# Minibinder variants against the ferric hydroxamate uptake protein

Target, ferric hydroxamate uptake protein from Enterobacterales: MKFARAVFELEAKAAVNANINLTAAYSYTDAEYTEDTVFKGKRPAEVPRNMASLWADYTFHESALSGLTVGAGARYIGSTVSYYKNDTDTGKKNDSFNVAGYALMDATVKYDLARFGLPGSSVGINVNNLFDREYVSSCYSEYACYWGAGRQVIATGTFRF

Starting binder: QKVELQFQLTLTEDPDPHAHDGGKKITWLATAILIPLDEPINDAAIRKARRIARTFFAVAYEIAQ

Here is the predicted structure of the unmutated complex.
Amino acid sequence: MKFARAVFELEAKAAVNANINLTAAYSYTDAEYTEDTVFKGKRPAEVPRNMASLWADYTFHESALSGLTVGAGARYIGSTVSYYKNDTDTGKKNDSFNVAGYALMDATVKYDLARFGLPGSSVGINVNNLFDREYVSSCYSEYACYWGAGRQVIATGTFRF
Amino acid sequence: QKVELQFQLTLTEDPDPHAHDGGKKITWLATAILIPLDEPINDAAIRKARRIARTFFAVAYEIAQ
Repeated sequence: MKFARAVFELEAKAAVNANINLTAAYSYTDAEYTEDTVFKGKRPAEVPRNMASLWADYTFHESALSGLTVGAGARYIGSTVSYYKNDTDTGKKNDSFNVAGYALMDATVKYDLARFGLPGSSVGINVNNLFDREYVSSCYSEYACYWGAGRQVIATGTFRF
Repeated sequence: QKVELQFQLTLTEDPDPHAHDGGKKITWLATAILIPLDEPINDAAIRKARRIARTFFAVAYEIAQ
């Protein structure tokens, strides 16, 4: 089973000033089966056509907060299709249905440790799906759908020595 | 030798389809990566990185209790 994939991607970044960075991204994916006697011309499951994101962060350069970066963003995953049903009992084939897209919010906090004599070192926290939104990520059938990932908290540290 | 130690602790809260009260499935994932900056990693750097990583994860685990 083979498929063709055409992808268009656009990214824009702006350093608005010494404190603020913005990032926006968009991608479009058009995927179809090419070498399949049953599924030719149909969308593969779990592949969204549209994805977009927006990110903003603020870095403090003065005061007691110097070295601190806070950020927030949103990401959009467009709708997909379910896996294709093959019901040999009824002769129905190639049925699938739309799985709704979703948007999630993320946040970060990072602290550069250079002011404490540790240049190149940092600590940080990232929160994916900040508001713990419930969504369906994929469906095998009308009776078997899978929850998308809930809130994820990632603590990181980088130390140079 | 100069090295960079990157470590990460991930806490994931996922819906649990088998929970009787609508509870969440909570999972933990810990990783550490040691990157040489000037020369190949030697045994002393590995031992130091292991001590630092153990301390980081021990503290993170206690805070999460």

All structures and effects described here are computed predictions, unconfirmed by experiment.

## The ends of the first strand and the helix

The starting binder is changed by glutamate in place of Pro15 and arginine in place of Ile52. What follows for predicted binding is a large impairment. Pro15, in the binder's first strand, originally rests against target Trp147, and Ile52, in its helix, against target Phe159 and Phe161. The variant cannot be placed reliably, perhaps because charged side chains suit these aromatic patches poorly. The starting design remains the current lead.

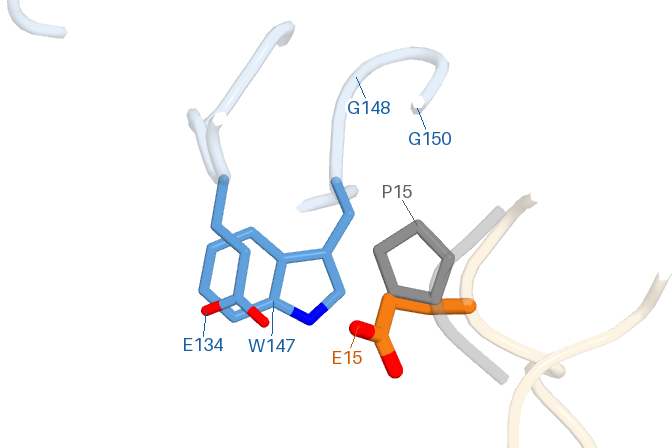
Glutamate (orange) in place of binder Pro15 (gray), with target Glu134, Trp147, Gly148 and Gly150 (blue). Here and below, any dashes link polar atoms that lie close in one sampled model; only those that persist from model to model count as bonds in the text.

Proline in place of Gln1, with asparagine in place of Thr12, is a predicted gain for binding. Gln1 only grazes target Phe161, whereas Pro1 lies against target Arg160, and binder Lys2 gains a backbone hydrogen bond to Phe161. Position 12 keeps its hydrogen bond to target Gln152. The rigid proline may order the start of the strand, although neither mutation is tested alone. This variant becomes the current lead.

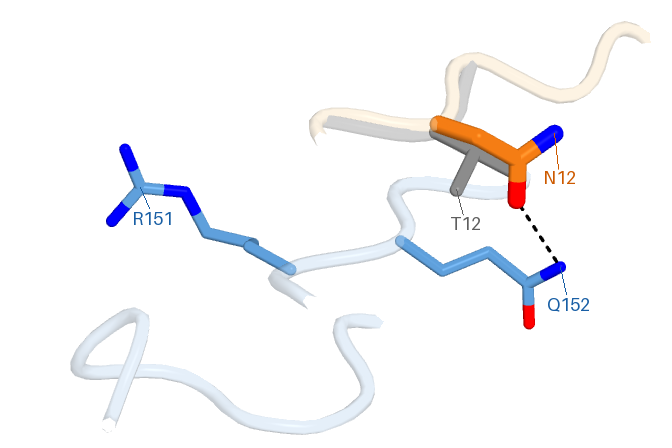
Asparagine in place of binder Thr12, with target Arg151 and Gln152.

## Along the paired strands

Histidine in place of Leu5, with leucine in place of Phe7, renders the binder far less sticky toward the target in the prediction. In the current lead, these positions form backbone hydrogen bonds with target Phe159 and Gly157, respectively. No dependable bound structure emerges for the variant. A polar histidine may fit badly beside Phe159, but this step cannot separate the two mutations, and both are dropped.

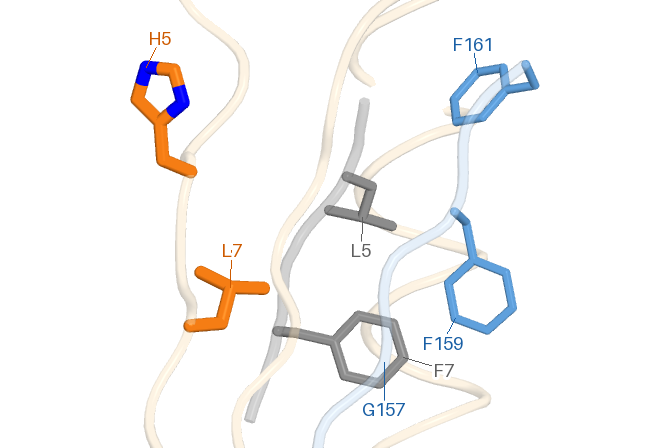
Histidine in place of binder Leu5 and leucine in place of Phe7, overlaid on the earlier pose with target Gly157, Phe159 and Phe161.

The next step puts tyrosine in place of Gln8 and valine in place of Pro15. No net effect on predicted binding follows. Position 8 trades contact with target Ile154 for Thr156, while Val15 still meets target Trp147 and also reaches Glu134. A small nonpolar residue apparently can stand in for proline. The current lead is unchanged.

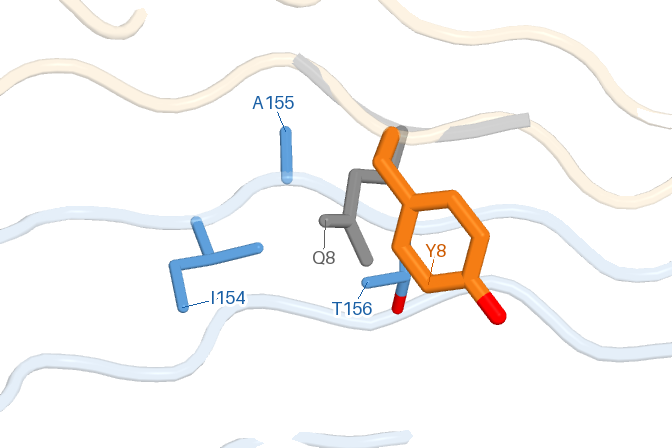
Tyrosine in place of binder Gln8, with target Ile154, Ala155 and Thr156.

Glutamate in place of Gln6, with serine in place of Leu9, is essentially neutral for computed binding. Position 6 only brushes target Gly157 and Thr158 in either form. Position 9 keeps its bond to target Ala155, which uses backbone atoms and may therefore tolerate a different side chain. Neither mutation is kept.

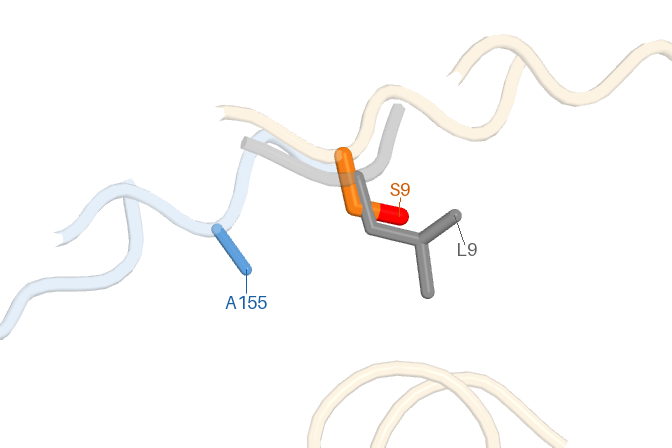
Serine in place of binder Leu9, with target Ala155.

## Around the target's last strand

Leucine in place of both Lys2 and Glu4 weakens the binder's predicted hold on the target. Position 2 retains its backbone bond to target Phe161. Leu4 still contacts target Thr158 and Arg160 but cannot form glutamate's salt bridge to the arginine, and binder Leu37 also loses touch with Arg160. These losses plausibly outweigh new contacts from binder Leu5 and Gln6. The current lead stays.

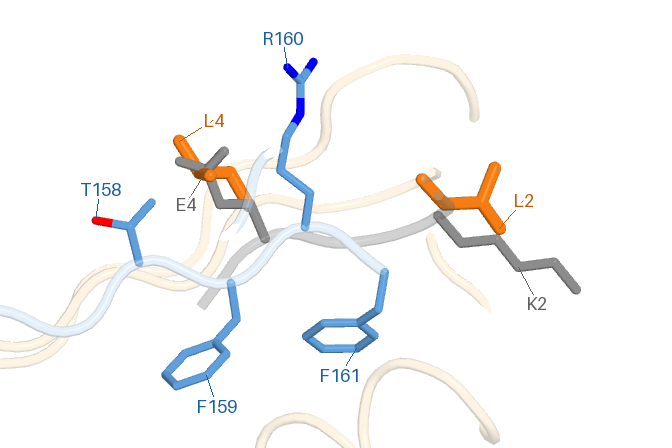
Leucine in place of binder Lys2 and Glu4, with target Thr158, Phe159, Arg160 and Phe161.

The binder next receives glutamine in place of Leu37 and phenylalanine in place of Ile52. The result is impaired binding in the prediction. Loop residue 37 no longer rests on target Arg160, and position 52 keeps target Phe161 but loses Phe159. Reduced nonpolar packing at either site could be responsible, despite a new hydrogen bond from binder Gln8 to target Thr156. The pair is set aside.

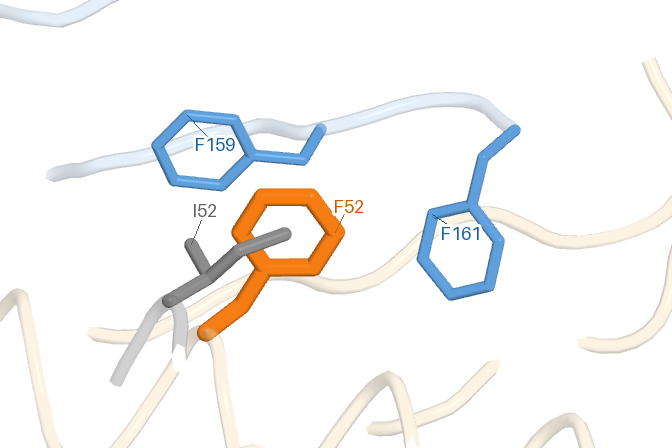
Phenylalanine in place of binder Ile52, with target Phe159 and Phe161.

Proline in place of Phe7, with serine in place of Leu11, is a large loss for predicted binding. The original residues pair through their backbones with target Gly157 and Val153, respectively, while the variant's position is uncertain. Proline lacks an amide hydrogen and fits poorly within a sheet, so it may break the pairing, though serine could contribute. Neither is retained.

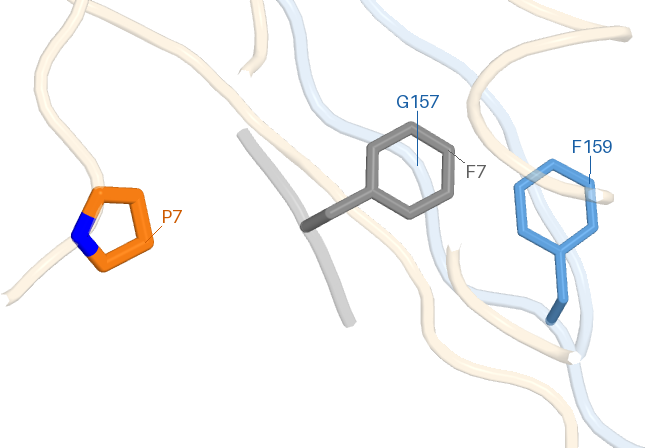
Proline in place of binder Phe7, overlaid on the earlier pose with target Gly157 and Phe159.

Methionine in place of Pro15, with threonine in place of Phe56, lowers the binder's expected affinity. Met15 touches target Glu134 and Trp147, as valine does, but the smaller Thr56 gives up the helix's contact with target Ala155 and Thr156. Binder Lys48 and Ile52 lose target Phe161 and Phe159, respectively, and binder Lys24 loses its salt bridge to Glu134. The pattern suggests a less well seated helix, and the current lead stands.

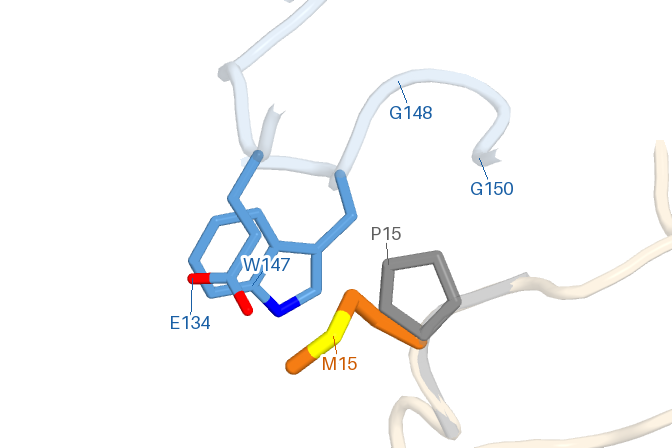
Methionine in place of binder Pro15, with target Glu134, Trp147, Gly148 and Gly150.

## Near target Arg151 and Arg160

The binder is changed by asparagine in place of Gln6 and tyrosine in place of Glu13. A large impairment of computed binding follows. Gln6 makes little contact in the current lead, whereas Glu13 forms both a backbone bond and a salt bridge with target Arg151. Losing that charge is a plausible cause, but the variant yields no trustworthy complex in which to check it and is discarded.

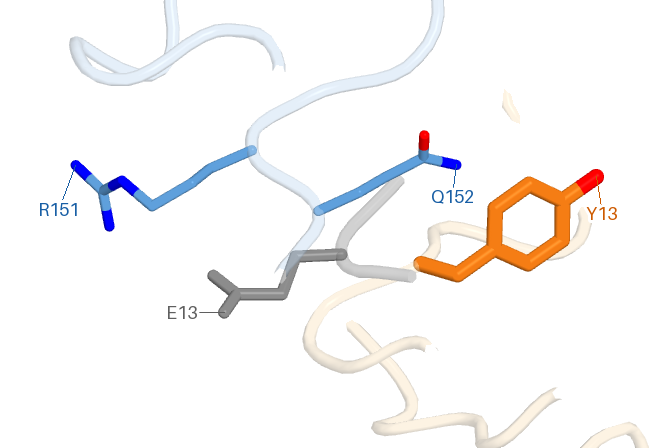
Tyrosine in place of binder Glu13, with target Arg151 and Gln152.

Leucine in place of Pro1, with alanine in place of Lys2, is a large predicted loss for binding. The original pair holds the binder's tip against target Arg160 and Phe161, and the variant has no reliable placement. The contacts do not explain so large an effect, since the starting design docks without either interaction. The current lead is retained.

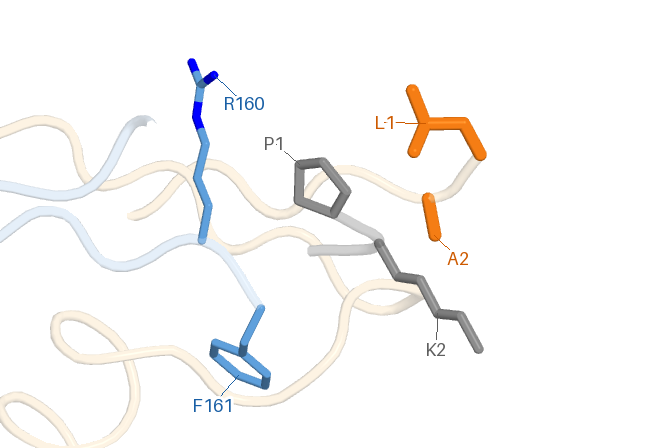
Leucine in place of binder Pro1 and alanine in place of Lys2, overlaid on the earlier pose with target Arg160 and Phe161.

Tyrosine in place of Glu4, with threonine in place of Glu13, makes the modelled binder less sticky toward the target. The salt bridges to target Arg160 and Arg151 both disappear, although Tyr4 still touches target Thr158 and Thr13 keeps its backbone bond. Removing the like charge near target Asp132 and adding contacts from binder Leu5 and Gln6 apparently fail to compensate. Both mutations are dropped.

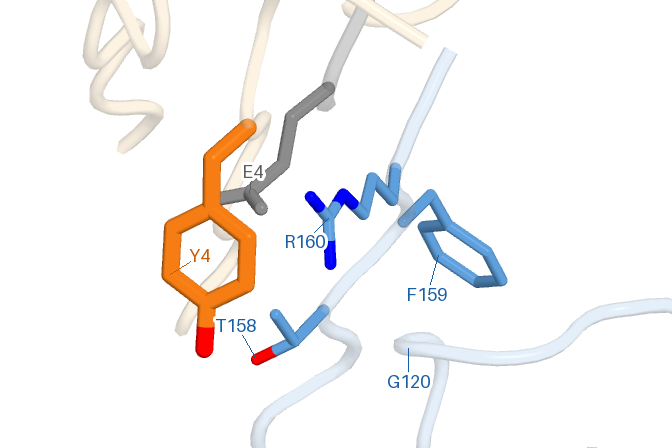
Tyrosine in place of binder Glu4, with target Gly120, Thr158, Phe159 and Arg160.

The next step puts aspartate in place of Glu4 and arginine in place of Leu11. What follows for predicted binding is a large enhancement. The shorter Asp4 keeps the salt bridge to target Arg160 with less packing, and Arg11 keeps the backbone bond to target Val153. Binder Leu5 now lies against target Phe159 and Phe161, and binder Gln8 bonds to target Thr156, while binder Phe7 loses its packing against target Gly157. These modest shifts do not clearly explain the size of the effect. This variant becomes the current lead.

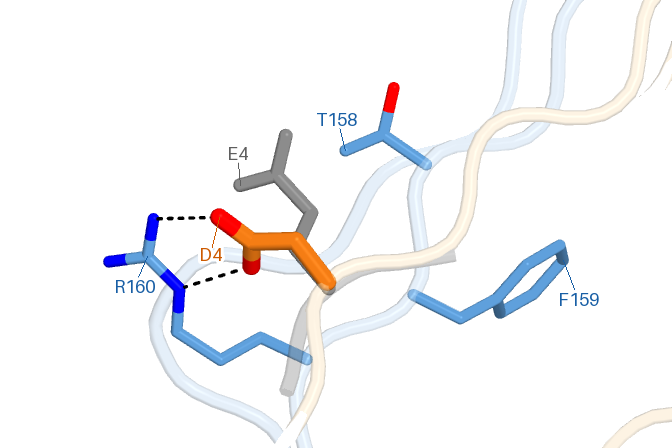
Aspartate in place of binder Glu4, with target Thr158, Phe159 and Arg160.

## Near target Phe159 and Phe161

Tryptophan in place of Val3, with leucine in place of Phe7, is a gain for computed binding. Both positions keep their backbone bonds, with Trp3 against target Phe161 and Leu7 against target Phe159. Binder Leu34 and Asp4 gain packing with target Phe161 and Arg160, respectively, while the contacts just acquired by Leu5 and Gln8 lapse. The broad indole may cover Phe161 better than valine, although its share is not isolated. Both mutations enter the current lead.

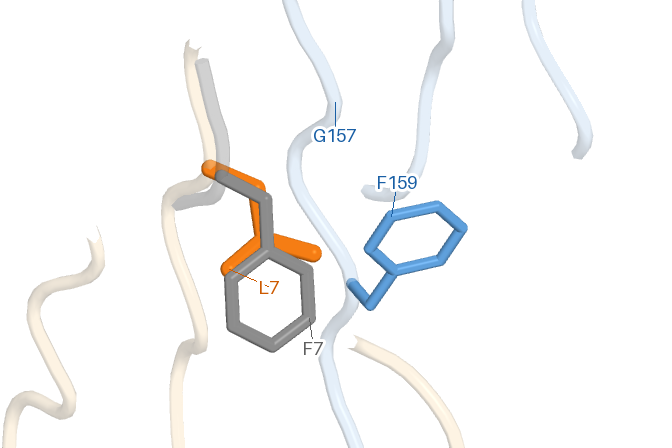
Leucine in place of binder Phe7, with target Gly157 and Phe159.

Lysine in place of Leu5, with serine in place of Asn12, greatly weakens the binder's predicted hold. Ser12 preserves the hydrogen bond to target Gln152. Lys5 keeps its strand pairing, touches target Phe161 and bonds to that residue's backbone, but binder Lys2 loses its bond to Phe161, Trp3 its packing there, and Pro1 its contact with target Arg160. Lysine seems to displace the binder's tip, and the variant is not kept.

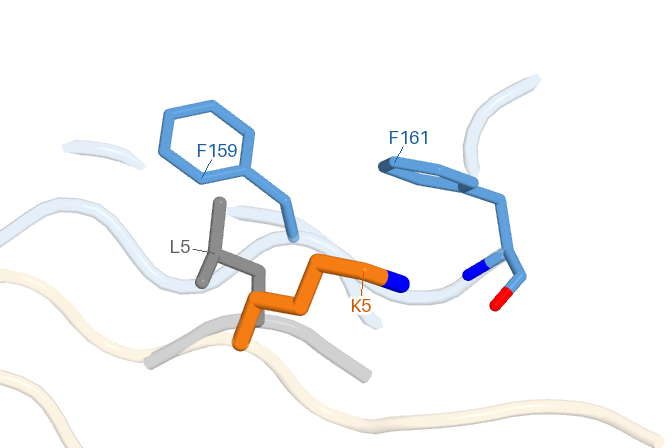
Lysine in place of binder Leu5, with target Phe159 and Phe161.

The binder then receives phenylalanine in place of Leu5 and asparagine in place of Leu7. Predicted binding is severely impaired. The two leucines pair with target Phe159 and Gly157, and without them no bound arrangement is predicted with confidence. Crowding at position 5 or a polar group beside the Phe159 ring could be responsible. The current lead stays.

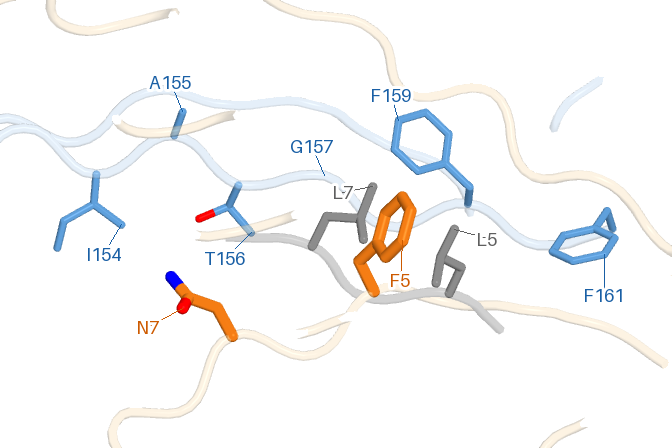
Phenylalanine in place of binder Leu5 and asparagine in place of Leu7, overlaid on the earlier pose with target residues including Gly157, Phe159 and Phe161.

Tyrosine in place of Trp3, with glutamate in place of Asp4, makes little difference to expected binding. Position 3 still presents an aromatic ring to target Phe161, and Glu4 keeps the salt bridge to target Arg160 while adding contact with Thr158. The apparent tolerance for either acid hints that Arg11 matters in the earlier large gain, without proving it. Neither mutation is adopted.

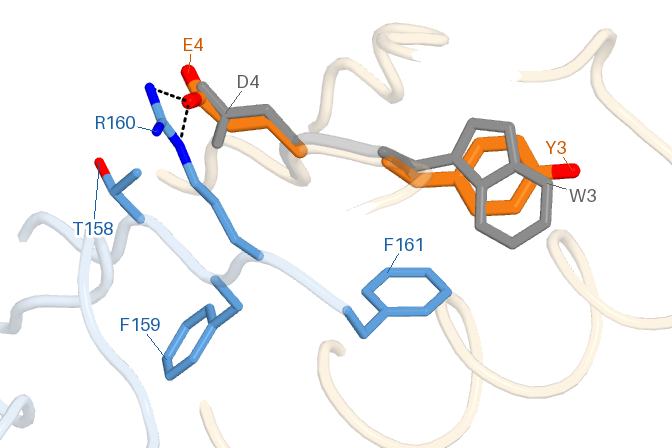
Tyrosine in place of binder Trp3 and glutamate in place of Asp4, with target Thr158, Phe159, Arg160 and Phe161.

## The whole interface

The best design overall is: PKWDLQLQLTRNEDPDPHAHDGGKKITWLATAILIPLDEPINDAAIRKARRIARTFFAVAYEIAQ

It differs from the start by Pro1, Trp3, Asp4, Leu7, Arg11 and Asn12. Its interface is modelled with confidence, and its predicted binding is far better than that of the starting design.

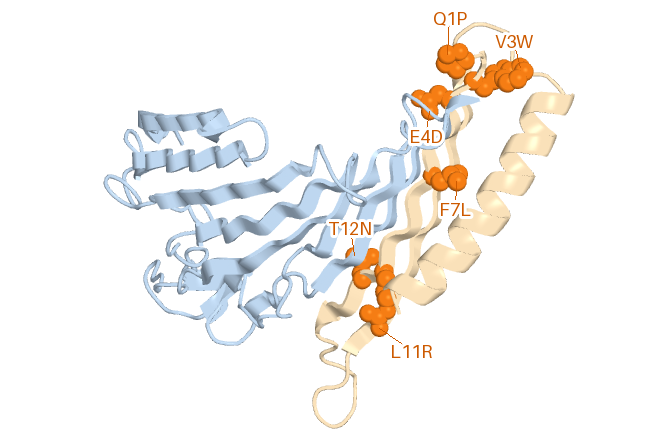
The final complex, with the target pale blue, the binder pale orange and side chains that differ from the start as orange spheres.

The predictions favor a binder strand that pairs with the target from Arg151 to Phe161, through backbone bonds at binder positions 2, 3, 5, 7, 9, 11 and 13. Around target Phe159 and Phe161, they favor an aromatic residue at binder position 3, leucine at 5 and a hydrophobic residue at 7. Acids at 4 and 13 complement target Arg160 and Arg151. Proline at 1, arginine at 11 and a hydrogen-bonding asparagine at 12 accompany predicted gains, though none is tested alone.

Beyond the pairing, the favored designs keep a compact nonpolar residue at 15 against target Trp147, along with packing from binder Leu37, Ile52 and Phe56. Positions 8 and 9 appear more permissive. On the evidence of paired mutations, the predictions argue against neutralizing either acid, replacing Leu5, placing proline or a polar residue at 7, disturbing the Pro1–Lys2 tip, or reducing the helix's hydrophobic contact with the target.